Point mutants of a nanobody designed against a bacterial YlxR domain-containing protein

The starting design was a 123-residue nanobody (VHH), modelled against a helix and a neighbouring strand of a bacterial YlxR domain-containing protein. All structures and binding outcomes described here were predicted by computer, and none was measured.

Target sequence: MTVNSKNLPQRTCIACRQVRGKKALIRLVKTEKGIVEIDVLAKKPGRGAYLCPQKTCWESALRKDRLDYALRTRLRDDNRQALREYGRNLEES

Starting nanobody: EVQLLESGGGEVQPGGSLRLSCAASGFTISDYLTSWYRQAPGKQREWVSTINKYGRTAYAESVKGRFTISRDNAKNTLYLQMSSLRAEDTAVYYCARLDLRETREPIRITLVWGQGTLVTVKP

In silico complex, binder last:
Amino acid sequence: MTVNSKNLPQRTCIACRQVRGKKALIRLVKTEKGIVEIDVLAKKPGRGAYLCPQKTCWESALRKDRLDYALRTRLRDDNRQALREYGRNLEES
Amino acid sequence: EVQLLESGGGEVQPGGSLRLSCAASGFTISDYLTSWYRQAPGKQREWVSTINKYGRTAYAESVKGRFTISRDNAKNTLYLQMSSLRAEDTAVYYCARLDLRETREPIRITLVWGQGTLVTVKP
Repeated sequence: MTVNSKNLPQRTCIACRQVRGKKALIRLVKTEKGIVEIDVLAKKPGRGAYLCPQKTCWESALRKDRLDYALRTRLRDDNRQALREYGRNLEES
Repeated sequence: EVQLLESGGGEVQPGGSLRLSCAASGFTISDYLTSWYRQAPGKQREWVSTINKYGRTAYAESVKGRFTISRDNAKNTLYLQMSSLRAEDTAVYYCARLDLRETREPIRITLVWGQGTLVTVKP
């Protein structure tokens, strides 16, 4: 009996555009005040963006326009720097 | 109270060396990801270097081979050894600690900053 992968939710990384199972990606969510946070359980309502847990994807998405565009927000400088720092400790792709 | 206090800034000539220090209080420095940033006049603050809790380091391309991040756990102090300094390295240098609030969902990620120390590279 073959497991039917069509029943598993998939999402696209906004940086590398690869499609992966939702659990293989990190969801970033915007609060109403424009602060972007990591939504580990993927339960927070609202607009989210998904990234591979890989350094290169995080560097790419956190250039000024890509993550901001995906979440329809302008990241505050302190929020952006903190997210970049988190990405710097991820594996190389 | 979490505090970061930078020191060691000053004036140097091109090609010179300086060592910056960041004394940490209110937390154990080796338990956290800690970093150096810098801000030149009229520019945004930019990342320089990071050391994580396991001792792995990373550097901005503009400083690779010239700067070394390290820490002394007994003194609870982060260091940035700078050599082959250039005019473009003139900036206020800040140390920072990554703060993860993992007991909350969603996880908020912030940086805690020091007050900065000025490095001036003069011709």

Residues are numbered sequentially along each chain, with no antibody scheme applied. On the target helix, E85 took hydrogen bonds from binder S35, Y37 and T50, while binder L33, L98 and L111 lay against it. Farther along, binder W47 rested on target R88 and binder N52 bonded to target N89. CDR3 ran beside the target's E37 to V40 segment and placed its I109 between strand and helix. Each mutant was built from and compared with the current lead, initially the starting design.

1. The interaction made by the T110I mutant was predicted to lose much of the strength of the current lead. In CDR3, T110 had only grazed target A82, yet with isoleucine there the nanobody could not be placed reliably on the target. So small a contact did not explain so large a loss, and threonine was retained.

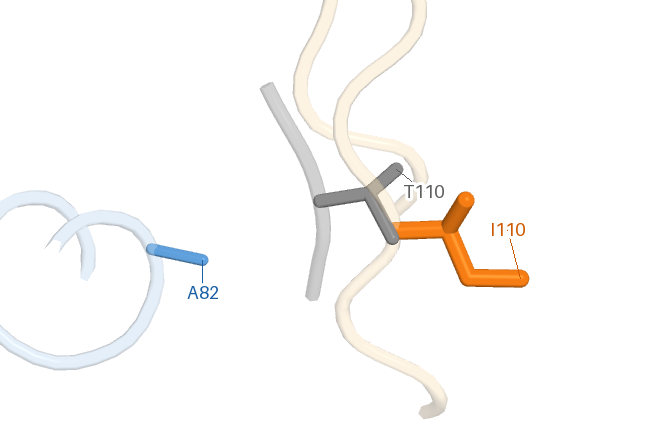
Binder T110I near target A82, with the old side chain in gray, the new one in orange and target residues in blue. In every panel, a dashed line is a polar contact in that particular model; the discussion ignores those that don't recur across predictions.

2. I107R registered as a downgrade to predicted binding. I107 in CDR3 had paired its backbone with that of target I38 and laid its side chain on target V40. The mutant had no dependable bound structure and was set aside. Arginine can make the same backbone bond, so the loss may have come from setting a long, charged side chain against a nonpolar valine.

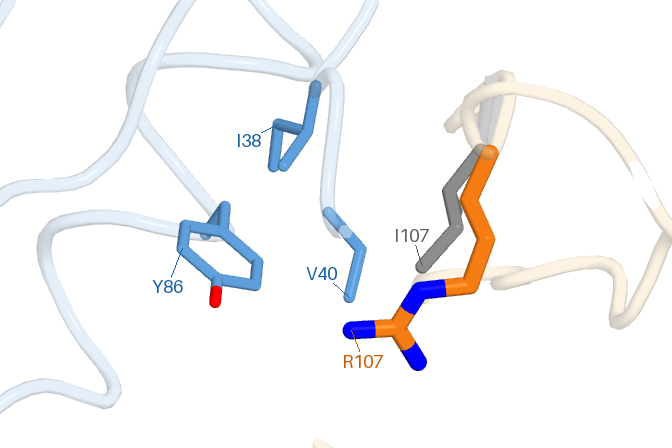
Binder I107R with target I38, V40 and Y86.

3. With L111I, the nanobody was modelled to bind far more loosely, and the mutation was dropped. L111 in CDR3 had sat against Q81, A82 and E85 on the target helix, whereas the mutant's placement was uncertain. Isoleucine has the same volume as leucine but branches closer to the backbone, which suggests that shape mattered here as well as hydrophobicity.

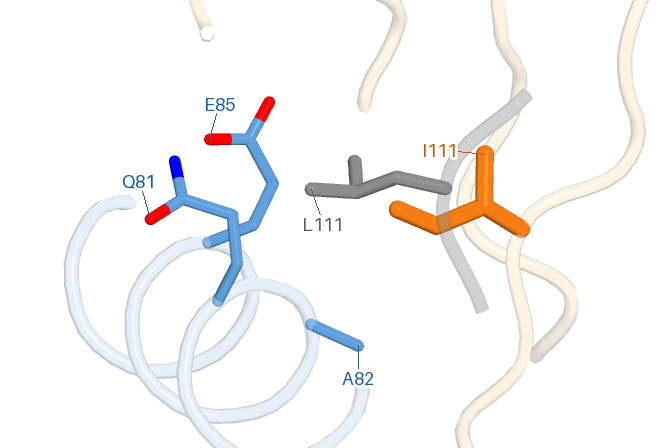
Binder L111I with target Q81, A82 and E85.

4. The computed effect of I109L was that binding became neither clearly stronger nor weaker. I109 in CDR3 had touched target I38 on the strand and A82, L83 and Y86 on the helix, and leucine reached the same residues. This nonpolar patch apparently accommodated either isomer in this background. The current lead kept isoleucine.

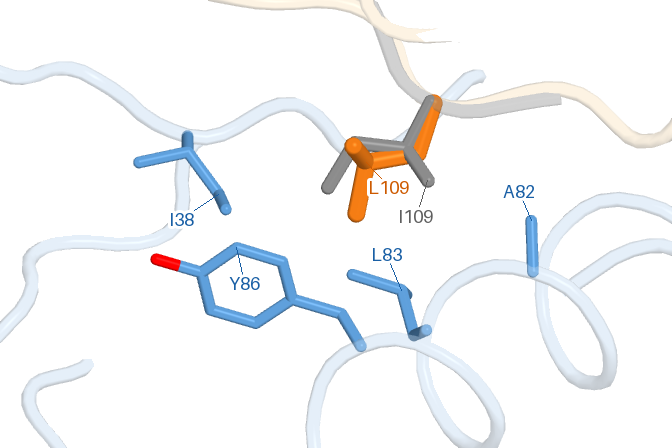
Binder I109L among target I38, A82, L83 and Y86.

5. S35A severely impaired predicted binding and was not kept. S35 in CDR1 had formed a hydrogen bond with target E85, and the alanine mutant gave no trustworthy complex. Alanine is serine without its hydroxyl, so a plausible cause was the loss of a polar partner for the glutamate. A carboxylate enclosed by an interface generally needs such partners to replace the water it sheds.

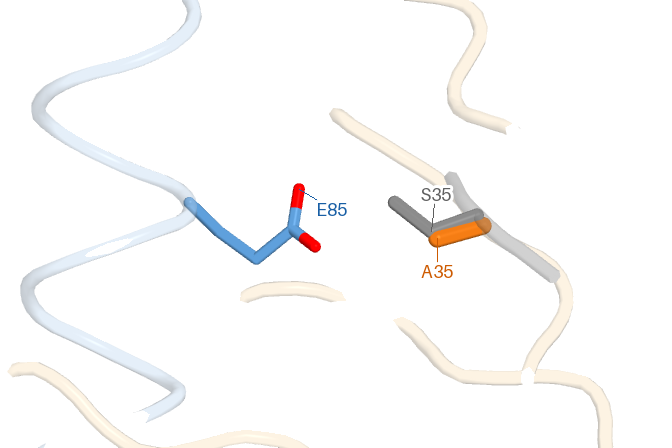
Binder S35A beside target E85.

6. Carrying L98I, the nanobody was expected to bind much less strongly. L98 in CDR3 had rested against target E85 and Y86, but no convincing arrangement emerged for the mutant. Moving the branch toward the backbone may have spoiled the fit against the helix, and leucine stayed.

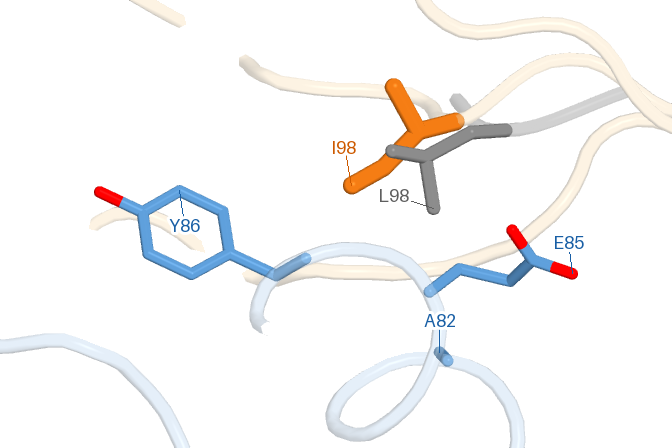
Binder L98I with target A82, E85 and Y86.

7. The modelled interaction of the R108I mutant kept roughly the strength of the current lead. R108 in CDR3 had lain against target E37 and formed a salt bridge with it, while isoleucine only brushed that residue. The ion pair therefore seemed to contribute little net benefit, as is common when water competes for both charges. The mutation was not adopted.

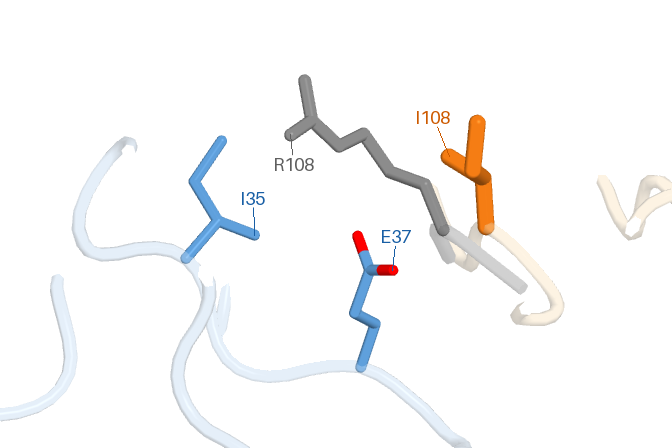
Binder R108I with target I35 and E37.

8. A58Q amounted to an upgrade in predicted binding, and the mutant became the current lead. A58 in CDR2 had made no consistent contact, whereas the longer glutamine formed a hydrogen bond to the backbone of target R88. Elsewhere, binder R56 came close to the similarly charged target K55. The added bond probably outweighed any repulsion from that pair.

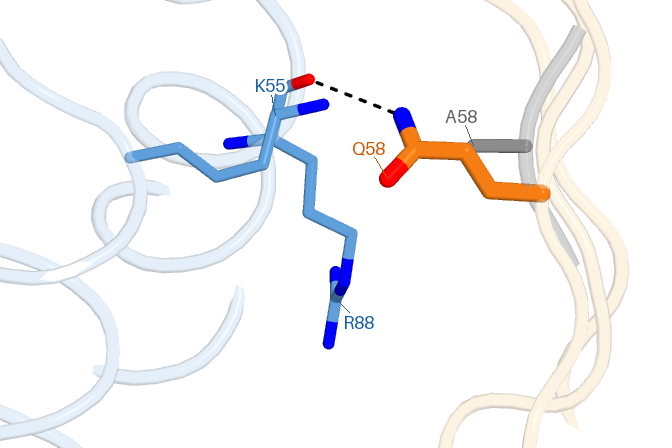
Binder A58Q with target K55 and R88.

9. With L98R added to the A58Q lead, computed binding was far looser. In this lead, binder L98 had contacted target A82, E85 and Y86; the arginine mutant could not be positioned with confidence and was discarded. Although target E85 offered an opposite charge, it already had polar partners, and the space occupied by leucine may have been a poor fit for a long, charged group.

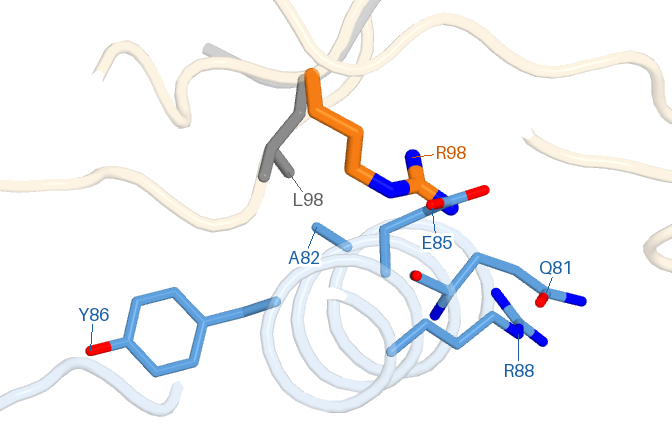
Binder L98R, laid onto the earlier design's pose, with target Q81, A82, E85, Y86 and R88.

10. The predicted effect of L98K was much weaker binding, so the current lead stood. Leucine's contacts with target A82, E85 and Y86 gave way to an unresolved binding mode. Lysine is slimmer than arginine but likewise lacks leucine's compact, branched tip, and a possible ion pair with target E85 evidently did not compensate.

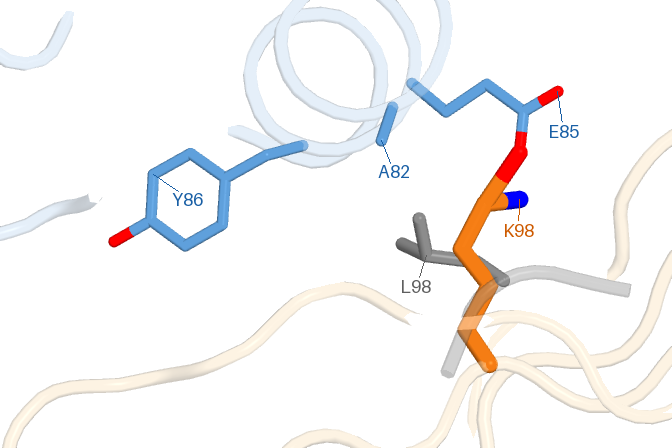
Binder L98K with target A82, E85 and Y86.

11. I109L, now tested alongside A58Q, impaired modelled binding and was left out. Binder I109 had touched target I38, A82 and Y86 in this lead, and leucine kept these and added target L83. The contacts thus did not account for the decline. Since the same mutation had been about neutral in mutant 4, its effect may depend on the background.

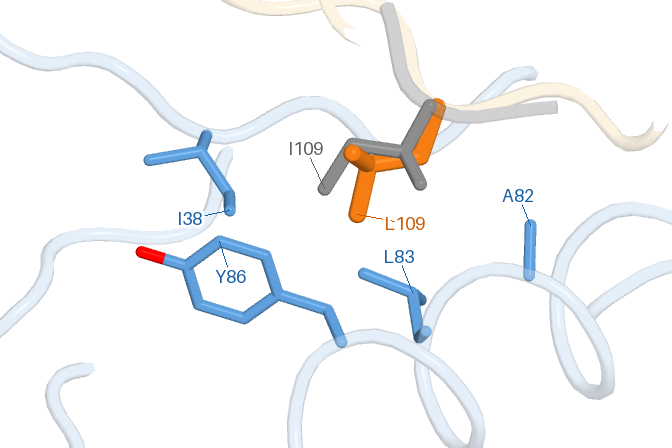
Binder I109L in the A58Q background, with target I38, A82, L83 and Y86.

12. Once mutated by I109T, the nanobody was expected to bind far less strongly. In place of isoleucine's packing against target I38, A82 and Y86, there was no reliable model of the complex. Threonine branches as isoleucine does but is smaller and bears a hydroxyl, so it probably covered this nonpolar patch poorly. Isoleucine was retained.

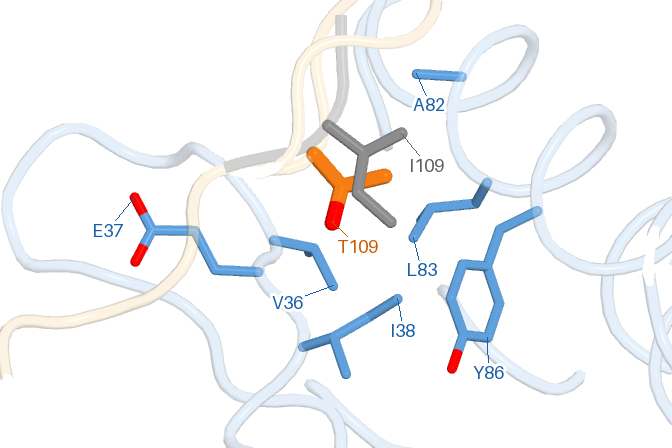
Binder I109T with target V36, E37, I38, A82, L83 and Y86.

13. The predicted interaction of the L98N mutant lost a great deal of strength against the current lead. Asparagine is close to leucine in outline but polar, and no credible arrangement replaced the contacts with target A82, E85 and Y86. Together with the isoleucine, arginine and lysine mutants, this suggested that the position needed both the shape and the nonpolar character of leucine, which was kept.

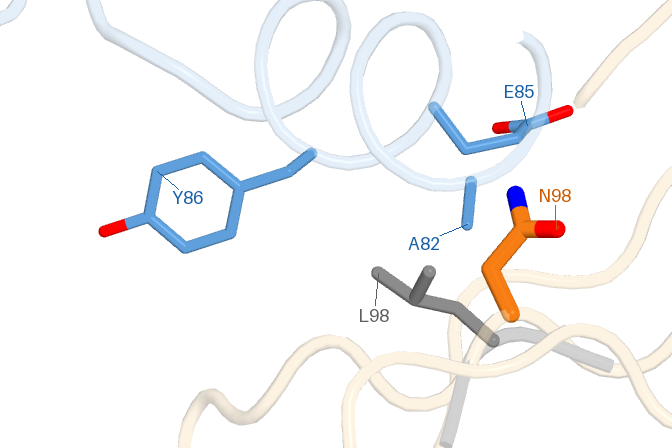
Binder L98N, laid onto the earlier design's pose, with target A82, E85 and Y86.

14. I107E was a large downgrade to computed binding and was rejected. Binder I107 had supplied a backbone bond to target I38 and side-chain contact with target V40, while the mutant's position remained uncertain. Both charges had now fared poorly here, consistent with a need for nonpolar contact. Repulsion from target E37 and D39 might explain why glutamate cost so much.

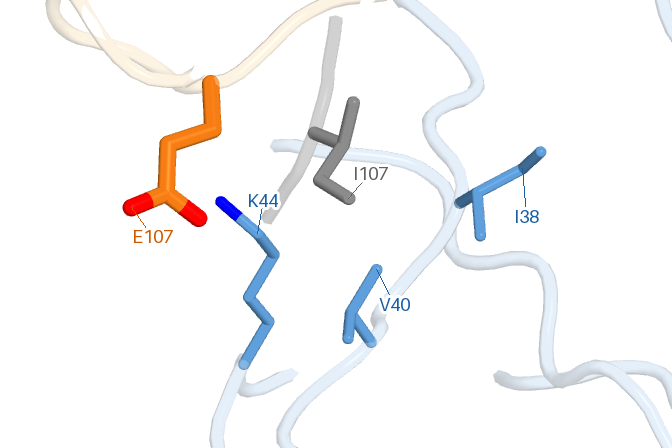
Binder I107E with target I38, V40 and K44.

15. With L33Q, the nanobody was predicted to bind far more tightly, and the mutation joined A58Q in the current lead. L33 in CDR1 had leaned on target E85 and N89, whereas glutamine formed hydrogen bonds to both the side chain and the backbone of E85. An amide probably suited this polar stretch of helix better than a hydrocarbon did. Target R88 also gained a hydrogen bond from binder Y37 and packing from binder Q58. Binder P106 came against target T31, while the backbone bond from binder R45 to target Q81 was lost.

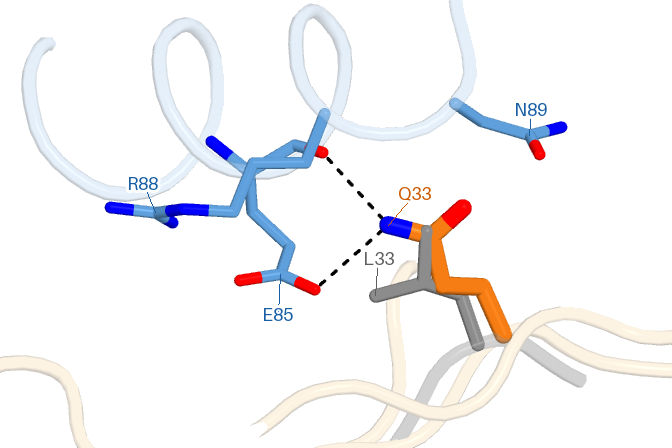
Binder L33Q with target E85, R88 and N89.

16. The expected effect of P106S was stronger binding, and the mutation was carried forward. P106 in CDR3 had contacted target V29, T31 and K44, whereas serine lay against target E37. Binder E105 exchanged its earlier bond to the backbone of target V40 for a backbone-to-backbone one, lost contact with target L41, and no longer sat near the like charge of target D39. Binder I107 gained packing on target I38, and binder R45 recovered its bond to target Q81. Removing proline's ring may have freed the loop to pair more regularly with the target strand.

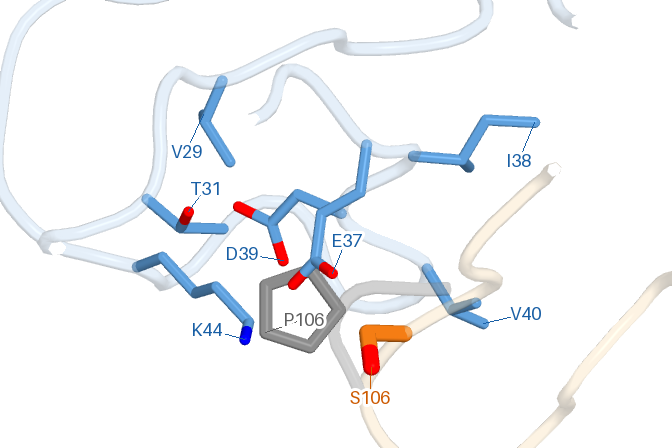
Binder P106S with target V29, T31, E37, I38, D39, V40 and K44.

The best design overall combined L33Q, A58Q and P106S. Its predicted binding was far better than that of the starting design, and its interface was modelled with confidence.

Final nanobody: EVQLLESGGGEVQPGGSLRLSCAASGFTISDYQTSWYRQAPGKQREWVSTINKYGRTQYAESVKGRFTISRDNAKNTLYLQMSSLRAEDTAVYYCARLDLRETRESIRITLVWGQGTLVTVKP

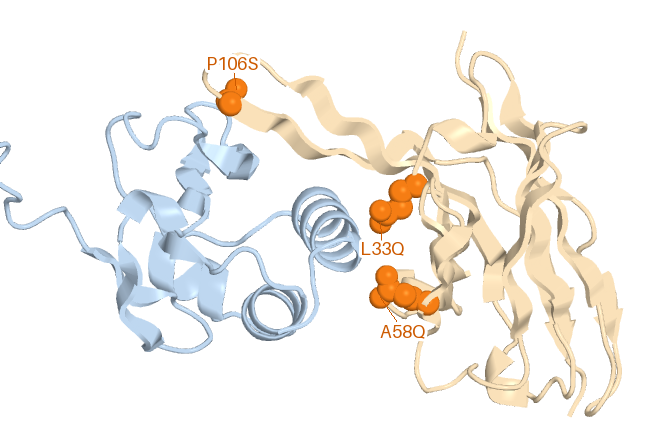
The whole final complex, with the target in pale blue, the binder in pale orange and the side chains changed by L33Q, A58Q and P106S as orange spheres.

Along the target helix, the predictions favor neutral hydrogen-bonding side chains around E85, R88 and N89. Glutamines at binder positions 33 and 58 served this role, supported by Y37, T50 and N52, which were not varied. Serine was also preferred to alanine at binder position 35, although its bond to target E85 was not among the final contacts.

In CDR3, the predictions favor nonpolar side chains of particular shapes: leucine at 98 and 111 against the helix, isoleucine at 109 between helix and strand, and isoleucine at 107 against target I38 and V40. They also favor backbone pairing through binder residues 105 and 107, with serine in place of proline between them, while the salt bridge from binder R108 appeared dispensable. The changes to avoid in the binder are charge at 98 or 107, small polar residues at 98 or 109, and isoleucine at 98, 110 or 111.